The starting design is a 63-residue minibinder that sits against a TrfB transcriptional repressor domain-containing protein from Betaproteobacteria. All structures and binding changes here are computed predictions, not measurements.

Target sequence: MKLKRLSPDEFDSLPWMAKTRFHDQTWSILRAVLVDGRTQADVATEYGVSKQRVNSLMGDFKRNYIAQAAATSNAVVSVTLEMPEQLALEVAGLLDALKACTDEDKKTEALEKAQNAVRRATKLLKG

Starting binder: SLSIDSTYRPYLAPKDDGDGYEPVGLITIIGPEKAVNRIVDEVEDLAEALGVKLRIYDNYRPQ

Backbone model:
């Protein structure tokens, strides 16, 4: 899905914006770019952040916008991920194991453990 | 809740600095939008935490 300018009504009615995201500047920055059509450079200057930060927020929004569109649809989609080979092999192996397993409780437990390991690594590296 | 099919393909991608190639993996994931997007979000978090490059391609293929 390619992002384009959104109407004020479209932007304000996005479920994740209205219910689950309570960000101080993030929402205003995204609106200025997506609804008002301002350049990322001008918005960065106005809000006292880097252009890189605005670009990162735009990337985060695109990912969340795709996720919210999927939450309201049962359509089958296809996504291709490109990542360093060593990581890709581990991720592909996990996905194959999840597909092959018929025990839904085991699949749920394995996914929860994998998610927690990722979150712990993220906190370690950022903290 | 994970009704996902996936395929793996090795690939040599040009490096960002334009000098040489690096081995990458291409993982194509097919399934219900909610399940696919959940996996994509988790892989994005992992890639960010590890400081590794991740590229995401939406395959809007007619059925």
């Amino acid at each position: 899905m390619k992002l384009k300018r959104l109407s004020p009504d479209e932007f304000d009615s996005l479920p994740w914006m209205a219910k689950t995201r309570f960000h101080d500047q993030t929402w205003s920055i995204l609106r200025a770019v997506l609804v008002d059509g301002r350049t990322q450079a001008d918005v960065a200057t106005e809000y006292g952040v880097s252009k890189q930060r605005v670009n990162s927020l735009m990337g985060d929004f695109k990912r969340n916008y795709i996720a919210q569109a999927a939450a309201t649809s049962n359509a089958v989609v296809s996504v291709t991920l490109e990542m360093p080979e060593q990581l890709a092999l581990e991720v592909a192996g996990l996905l194959d194991a999840l597909k092959a397993c018929t025990d839904e409780d085991k699949k749920t437990e394995a996914l929860e453990k994998a998610q927690n390991a990722v979150r712990r690594a993220t906190k370690l590296l950022k903290g | 809740s994970l009704s996902i099919d996936s395929t793996y393909r090795p690939y040599l991608a040009p490096k960002d600095d334009g000098d040489g190639y690096e081995p990458v993996g291409l993982i194509t994931i097919i399934g219900p939008e909610k399940a696919v997007n959940r996996i994509v979000d988790e892989v994005e978090d992992l890639a960010e935490a590890l400081g590794v490059k991740l590229r995401i391609y939406d395959n809007y293929r007619p059925q």

The binder's second and third strands flank a target strand, V76 to P84, and hydrogen-bond to its backbone. The binder's helix lies against target helical residues including L95, Q115 and V118, while its first strand reaches target A88, A92 and K99. Below, residues belong to the binder unless marked as the target's. Each trial is compared with the reference, the best design up to that point.

## Trial 1

V24A/R55A leaves predicted binding about the same. A24 only grazes the target where valine rested on target E82 and M83. A55 loses the salt bridge to target E82 but keeps the backbone hydrogen bond, and Y11 now meets that glutamate too. The salt bridge appears dispensable here. The start remains the reference.

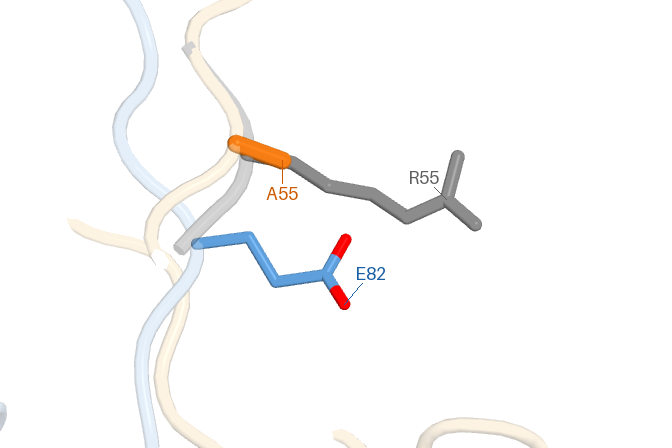
R55A beside target E82, with the old side chain gray, the new one orange and the target blue. Here and below, any dashes link polar atoms that lie close in one sampled model; a bond that most other predictions lack is treated as absent in the text.

## Trial 2

With I27L/G31A/K53N, predicted affinity falls. On the second strand, L27 gives up target M83 and A88 and reaches target L95 instead. A31 keeps its backbone pairing, and position 53 stays peripheral. Isoleucine's shape may suit this hydrophobic patch better, although the mutations are not separated.

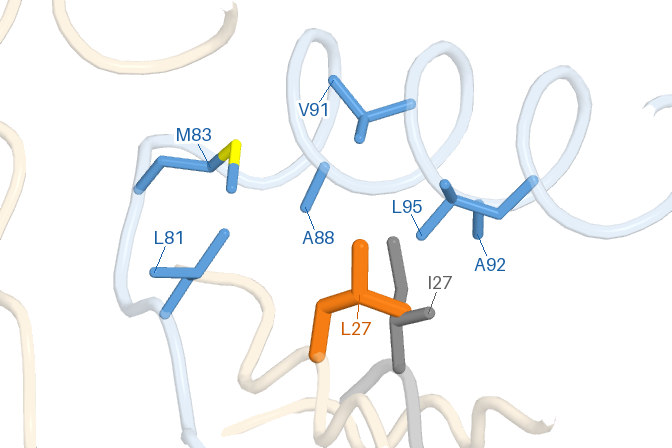
I27L among target L81, M83, A88, V91, A92 and L95.

## Trial 3

Computed binding goes down with L26V/L50I/L54K. Each leucine had a packing partner: L26 had target T80 and E82, L50 target L87, and L54 target M83. Their replacements hardly reach the target, so lost packing is a plausible cause.

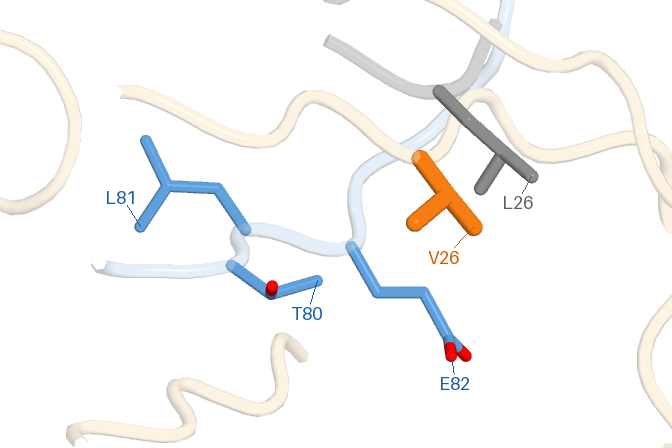
L26V beside target T80, L81 and E82.

## Trial 4

L2F/E33P/A49W makes little difference to predicted affinity and is not kept. P33, which has no amide hydrogen, loses the backbone bond to target A75 but gains packing against target A70 and A71, perhaps in compensation. F2 trades target L111 for target K107. Despite its bulk, W49 only brushes target V118 and T122.

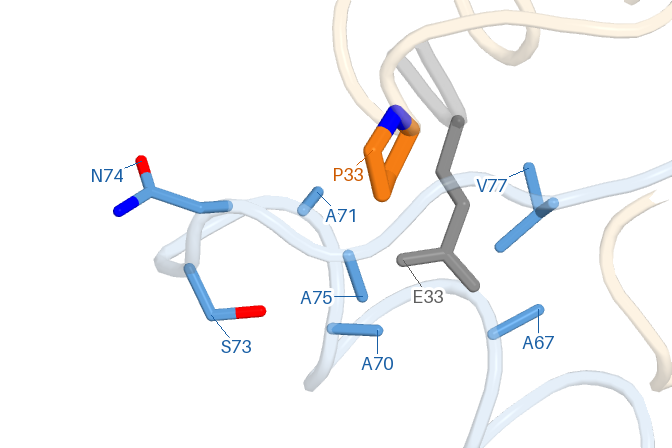
E33P near target A70, A71, A75 and V77.

## Trial 5

A13Q/L46K/L54R is predicted to destabilize the complex. The variant cannot be placed reliably, so its contacts are unknown. In the reference, L46 lies against target L87 and V118, and L54 against target M83. Charged side chains probably suit those nonpolar surfaces poorly.

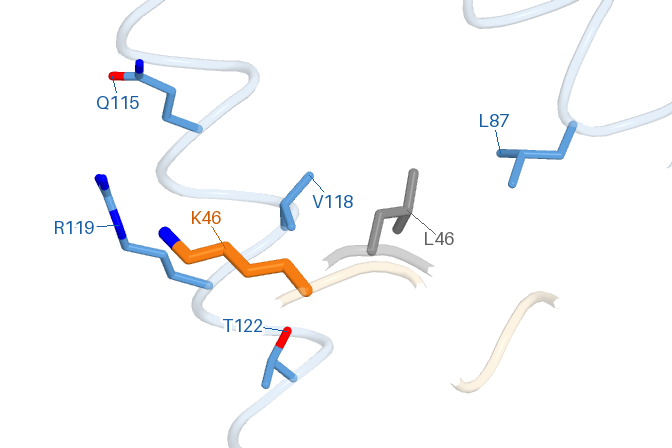
L46K, laid onto the reference pose, near target L87, Q115 and V118.

## Trial 6

Predicted binding is stronger with I30E/R55K/P62L, which becomes the reference. P62 had no steady contact, whereas L62 forms a backbone hydrogen bond with target V76. Replacing proline frees an amide and may let the third strand pair further. E30 still rests on target S78, and K55 keeps the backbone bond to target E82 without the salt bridge. Longer pairing is a reasonable explanation, but P62L is not tested alone.

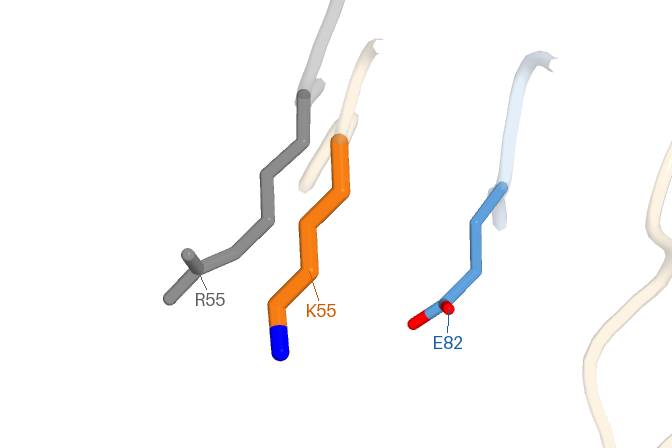
R55K beside target E82.

## Trial 7

P23Y/L54R/K55A sends computed binding sharply down, and no dependable binding arrangement emerges. The replaced residues contacted target E85, M83 and E82, respectively. Alanine at 55 is tolerated in trial 1, so suspicion falls more on P23Y and on L54R, which also appears in trial 5.

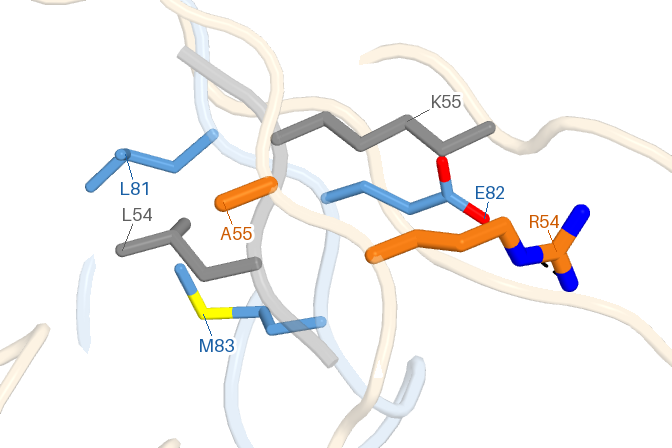
K55A/L54R near target L81, E82 and M83.

## Trial 8

For S1T/L54A, predicted affinity falls. The terminal serine had little contact to lose, but alanine at loop position 54 scarcely reaches target M83, which leucine packed against. Since no charge is introduced, this suggests that the position needs enough nonpolar bulk.

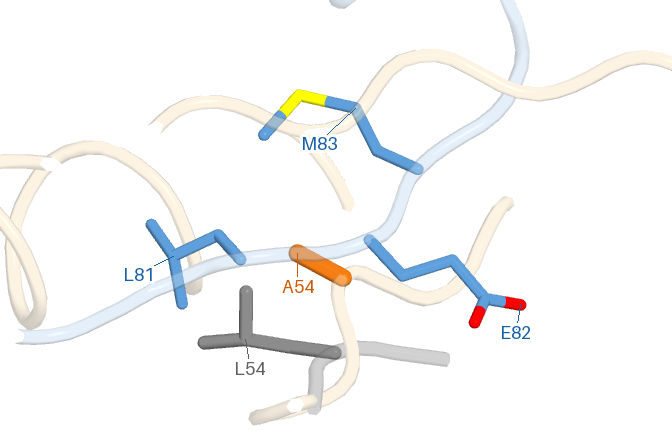
L54A near target L81, E82 and M83.

## Trial 9

I4Y/E42I is predicted to stabilize the complex and is carried forward. Where I4 only skimmed target K99, Y4 lies against target L95 and hydrogen-bonds to its backbone. On the helix, I42 loses glutamate's hydrogen bond to target Q115 but still packs there and adds target L111. Either mutation could help by covering exposed leucine surface.

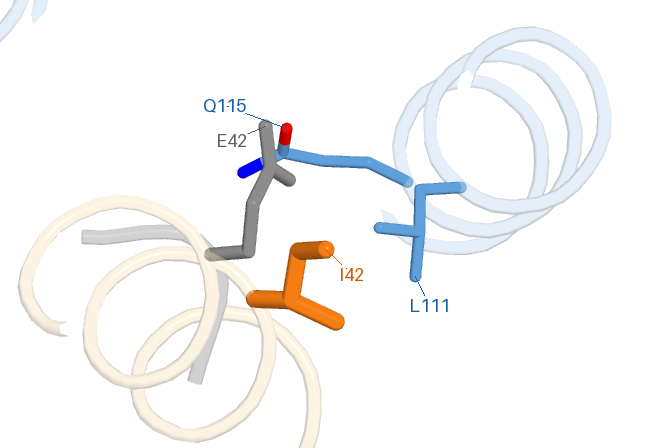
E42I beside target L111 and Q115.

## Trial 10

Predicted binding is weaker with S1N/I42S/K55I. S42 restores a hydrogen bond to target Q115 but leaves target L111, consistent with nonpolar packing being worth more at this position. N1 also loosens its contact with target E104. I55 keeps its backbone bond to target E82 and additionally touches target R5.

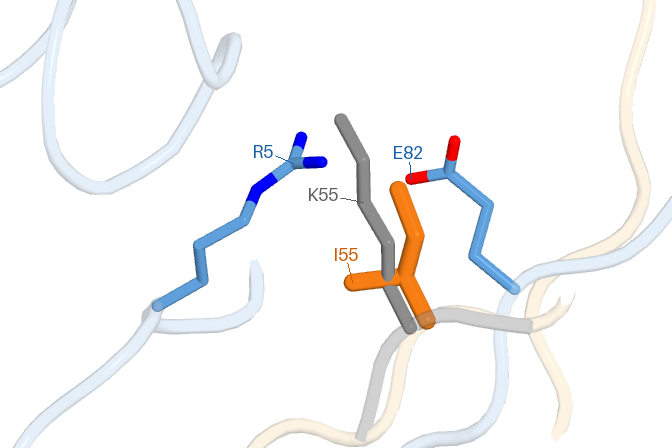
K55I near target R5 and E82, with the reference laid onto the new pose.

## Trial 11

With E48M/Y57W/L62E, computed binding goes down. M48 loses the salt bridge to target K126 and the packing against target T122. W57 stays paired with target T80 but lacks tyrosine's hydrogen bond to target E82, and E62 no longer pairs with target V76. Any of these losses could contribute.

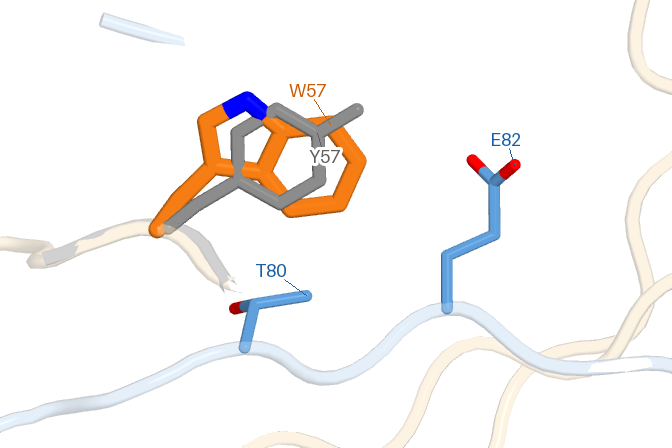
Y57W near target T80 and E82, with the reference laid onto the new pose.

## Trial 12

E33L/D41G/R61L lowers predicted affinity. L33 touches target I66 and V77 but loses the hydrogen bonds to target S73 and A75. G41 gives up a hydrogen bond to target Q115 and a salt bridge to target R119, and glycine may also loosen the helix. L61 retains target V77 but leaves target A75.

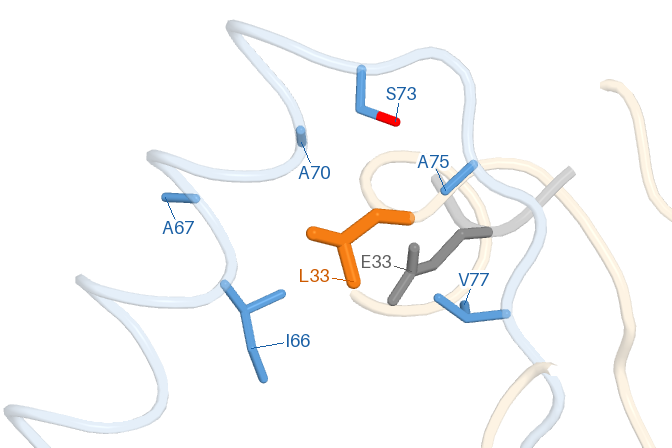
E33L near target I66, S73, A75 and V77.

## Trial 13

Computed binding is essentially unchanged by L2R/V24H, so the reference stands. R2 loses leucine's packing against target K107 and L111. Meanwhile, H24 adds a hydrogen bond to target E82 and contact with target P84. The effects may cancel, or both may be small.

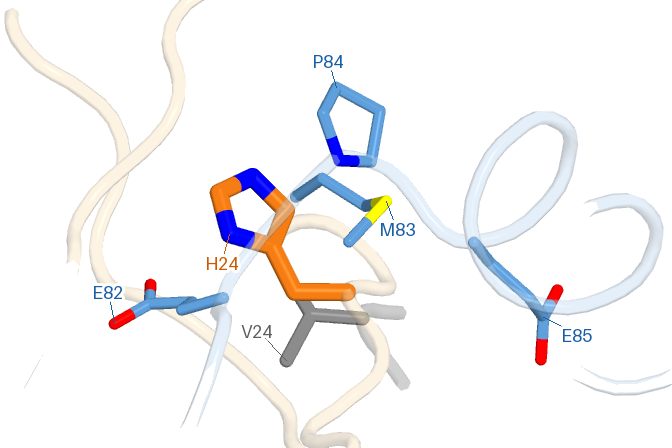
V24H beside target E82, M83, P84 and E85.

## Trial 14

E48L/L54F/R61G gives weaker predicted binding. F54 keeps target M83 and also reaches target L81, so it shows no obvious packing defect. The likelier costs are L48, which cannot form the salt bridge to target K126, and G61, which lets go of target A75 and V77.

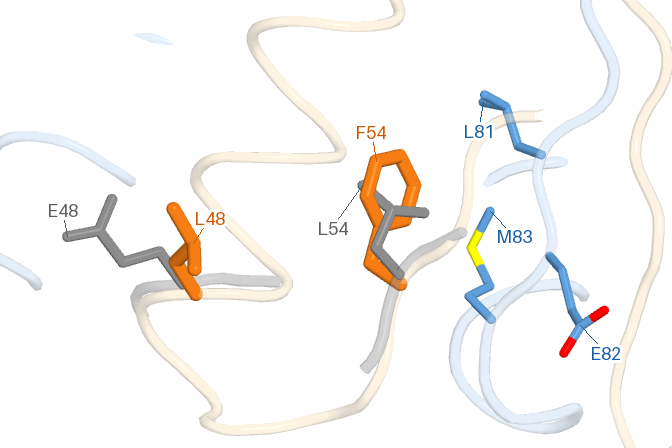
L54F/E48L with target L81, E82 and M83, the reference laid onto the new pose.

## Trial 15

Predicted affinity falls with Y8I/E33Q/K34I. I8 and I34 keep the packing partners of the residues they replace. The clearer change is at the start of the helix, where Q33 retains target V77 but loses the hydrogen bonds to target S73 and A75. That may matter in this reference, although proline is tolerated there in trial 4.

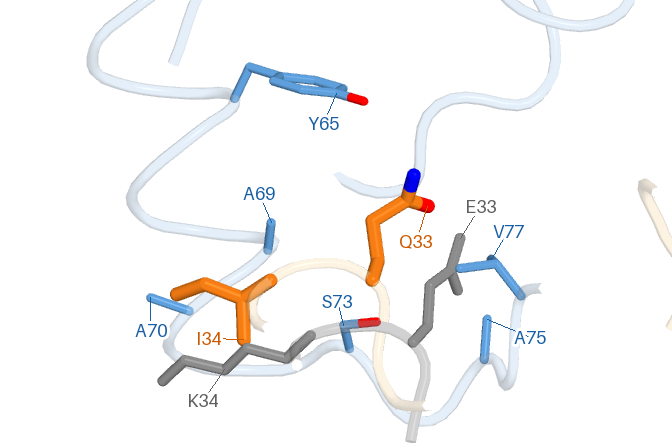
E33Q/K34I near target A70, S73, A75 and V77.

## Trial 16

Y8R/I29W/L62M is predicted to destabilize the complex severely. R8 gains a salt bridge to target D96 but abandons target A88 and L89. W29 keeps its backbone pairing yet loses target L81, and M62 detaches from target V76. The salt bridge from D5 to target K99 also disappears. Tryptophan may be too bulky for this central position, but its share of the loss is unknown.

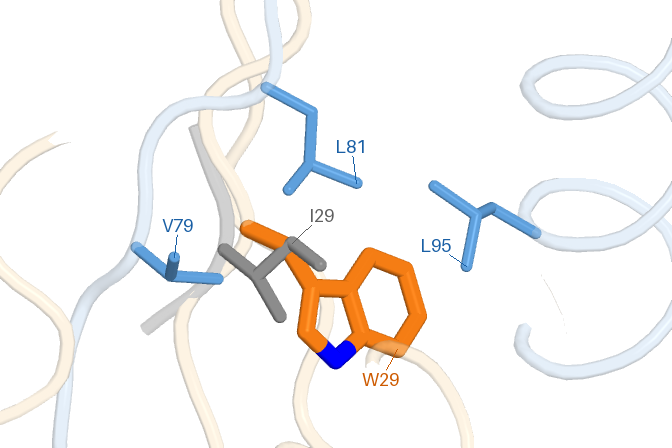
I29W among target V79, L81 and L95.

## Trial 17

P32D/Y60V/L62V brings computed binding down. Position 32 had little contact to begin with. The end of the third strand loses backbone bonds to target S78 and V76, with V60 now meeting target E10, Y65 and A69, and V62 meeting target P15. These contacts seem a poor substitute for strand pairing, even though valine generally favors strands.

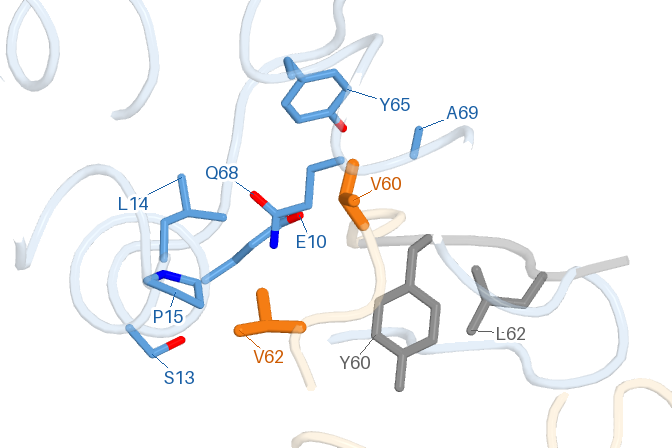
Y60V/L62V near target E10, P15, Y65 and A69, with the reference laid onto the new pose.

## Trial 18

With T28I/K55R/N59D, predicted binding is weaker. I28 lacks the hydroxyl for threonine's hydrogen bond to target T80. D59 keeps its backbone pairing but loses asparagine's other hydrogen bonds to target S78 and T80. R55 regains the salt bridge to target E82, apparently too little to offset the losses at these polar residues.

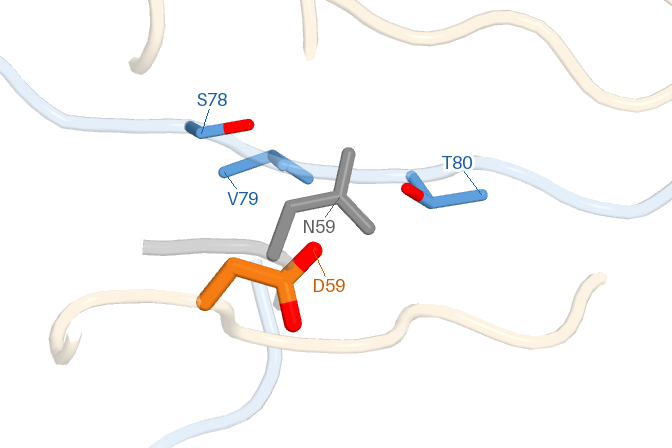
N59D beside target S78, V79 and T80.

## Trial 19

Predicted affinity rises with Y4I/D41S/A49Y, making it the reference. Y49 packs against target V118, A121 and L125, a nonpolar helix surface that alanine hardly reached. S41 keeps the hydrogen bond to target Q115 without the salt bridge to target R119. I4 gives up tyrosine's contacts with target L95, which S6 now touches again. Y49 is the most visible gain, though it is not isolated. Tryptophan makes little contact there in trial 4, so fit probably matters more than size.

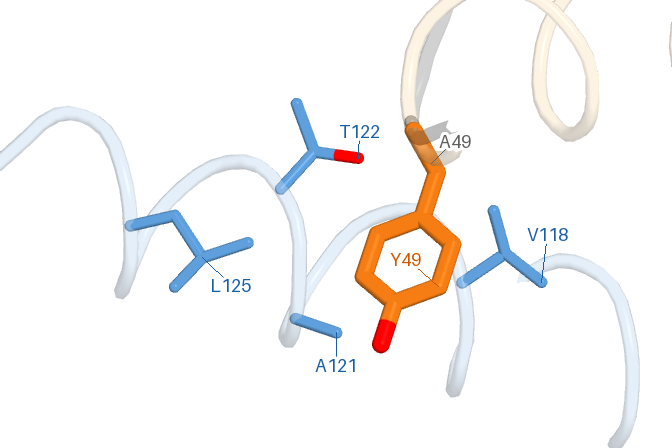
A49Y near target V118, A121, T122 and L125.

## The resulting design

The trial 19 variant ranks highest, with far stronger predicted binding than the start. It carries I30E/D41S/E42I/A49Y/R55K/P62L, with position 4 back at isoleucine.

Final binder: SLSIDSTYRPYLAPKDDGDGYEPVGLITIEGPEKAVNRIVSIVEDLAEYLGVKLKIYDNYRLQ

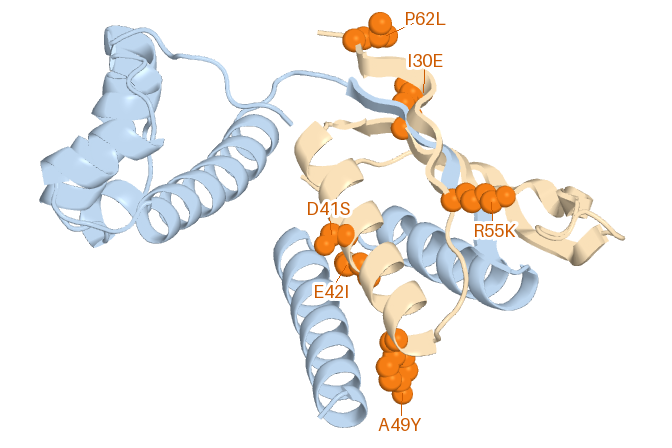
The final complex, with the target pale blue, the binder pale orange and side chains that differ from the start as orange spheres.

## What this target wants

Every trial combines mutations, so preferences at individual positions are inferences. The predictions favor backbone pairing along both edges of the target strand, extending to target V76. Of the residues tried at 62, only leucine holds that last pairing. Polar side chains complement it: T28 and N59 at target T80 and S78, Y57 at target E82, and E33 at the loop around target S73.

They also favor well-fitted hydrophobic side chains: I27 and I29 in the central strand, L54 on target M83, and I42, L46 and Y49 along the target helix from L111 to L125. E48 appears worth keeping opposite target K126, whereas a salt bridge from position 55 seems optional.

The variants predicted to bind less well suggest avoiding positive charge at 46 or 54, alanine at 54, tryptophan at 29, glycine at 41 or 61, and changes that unpair the end of the third strand.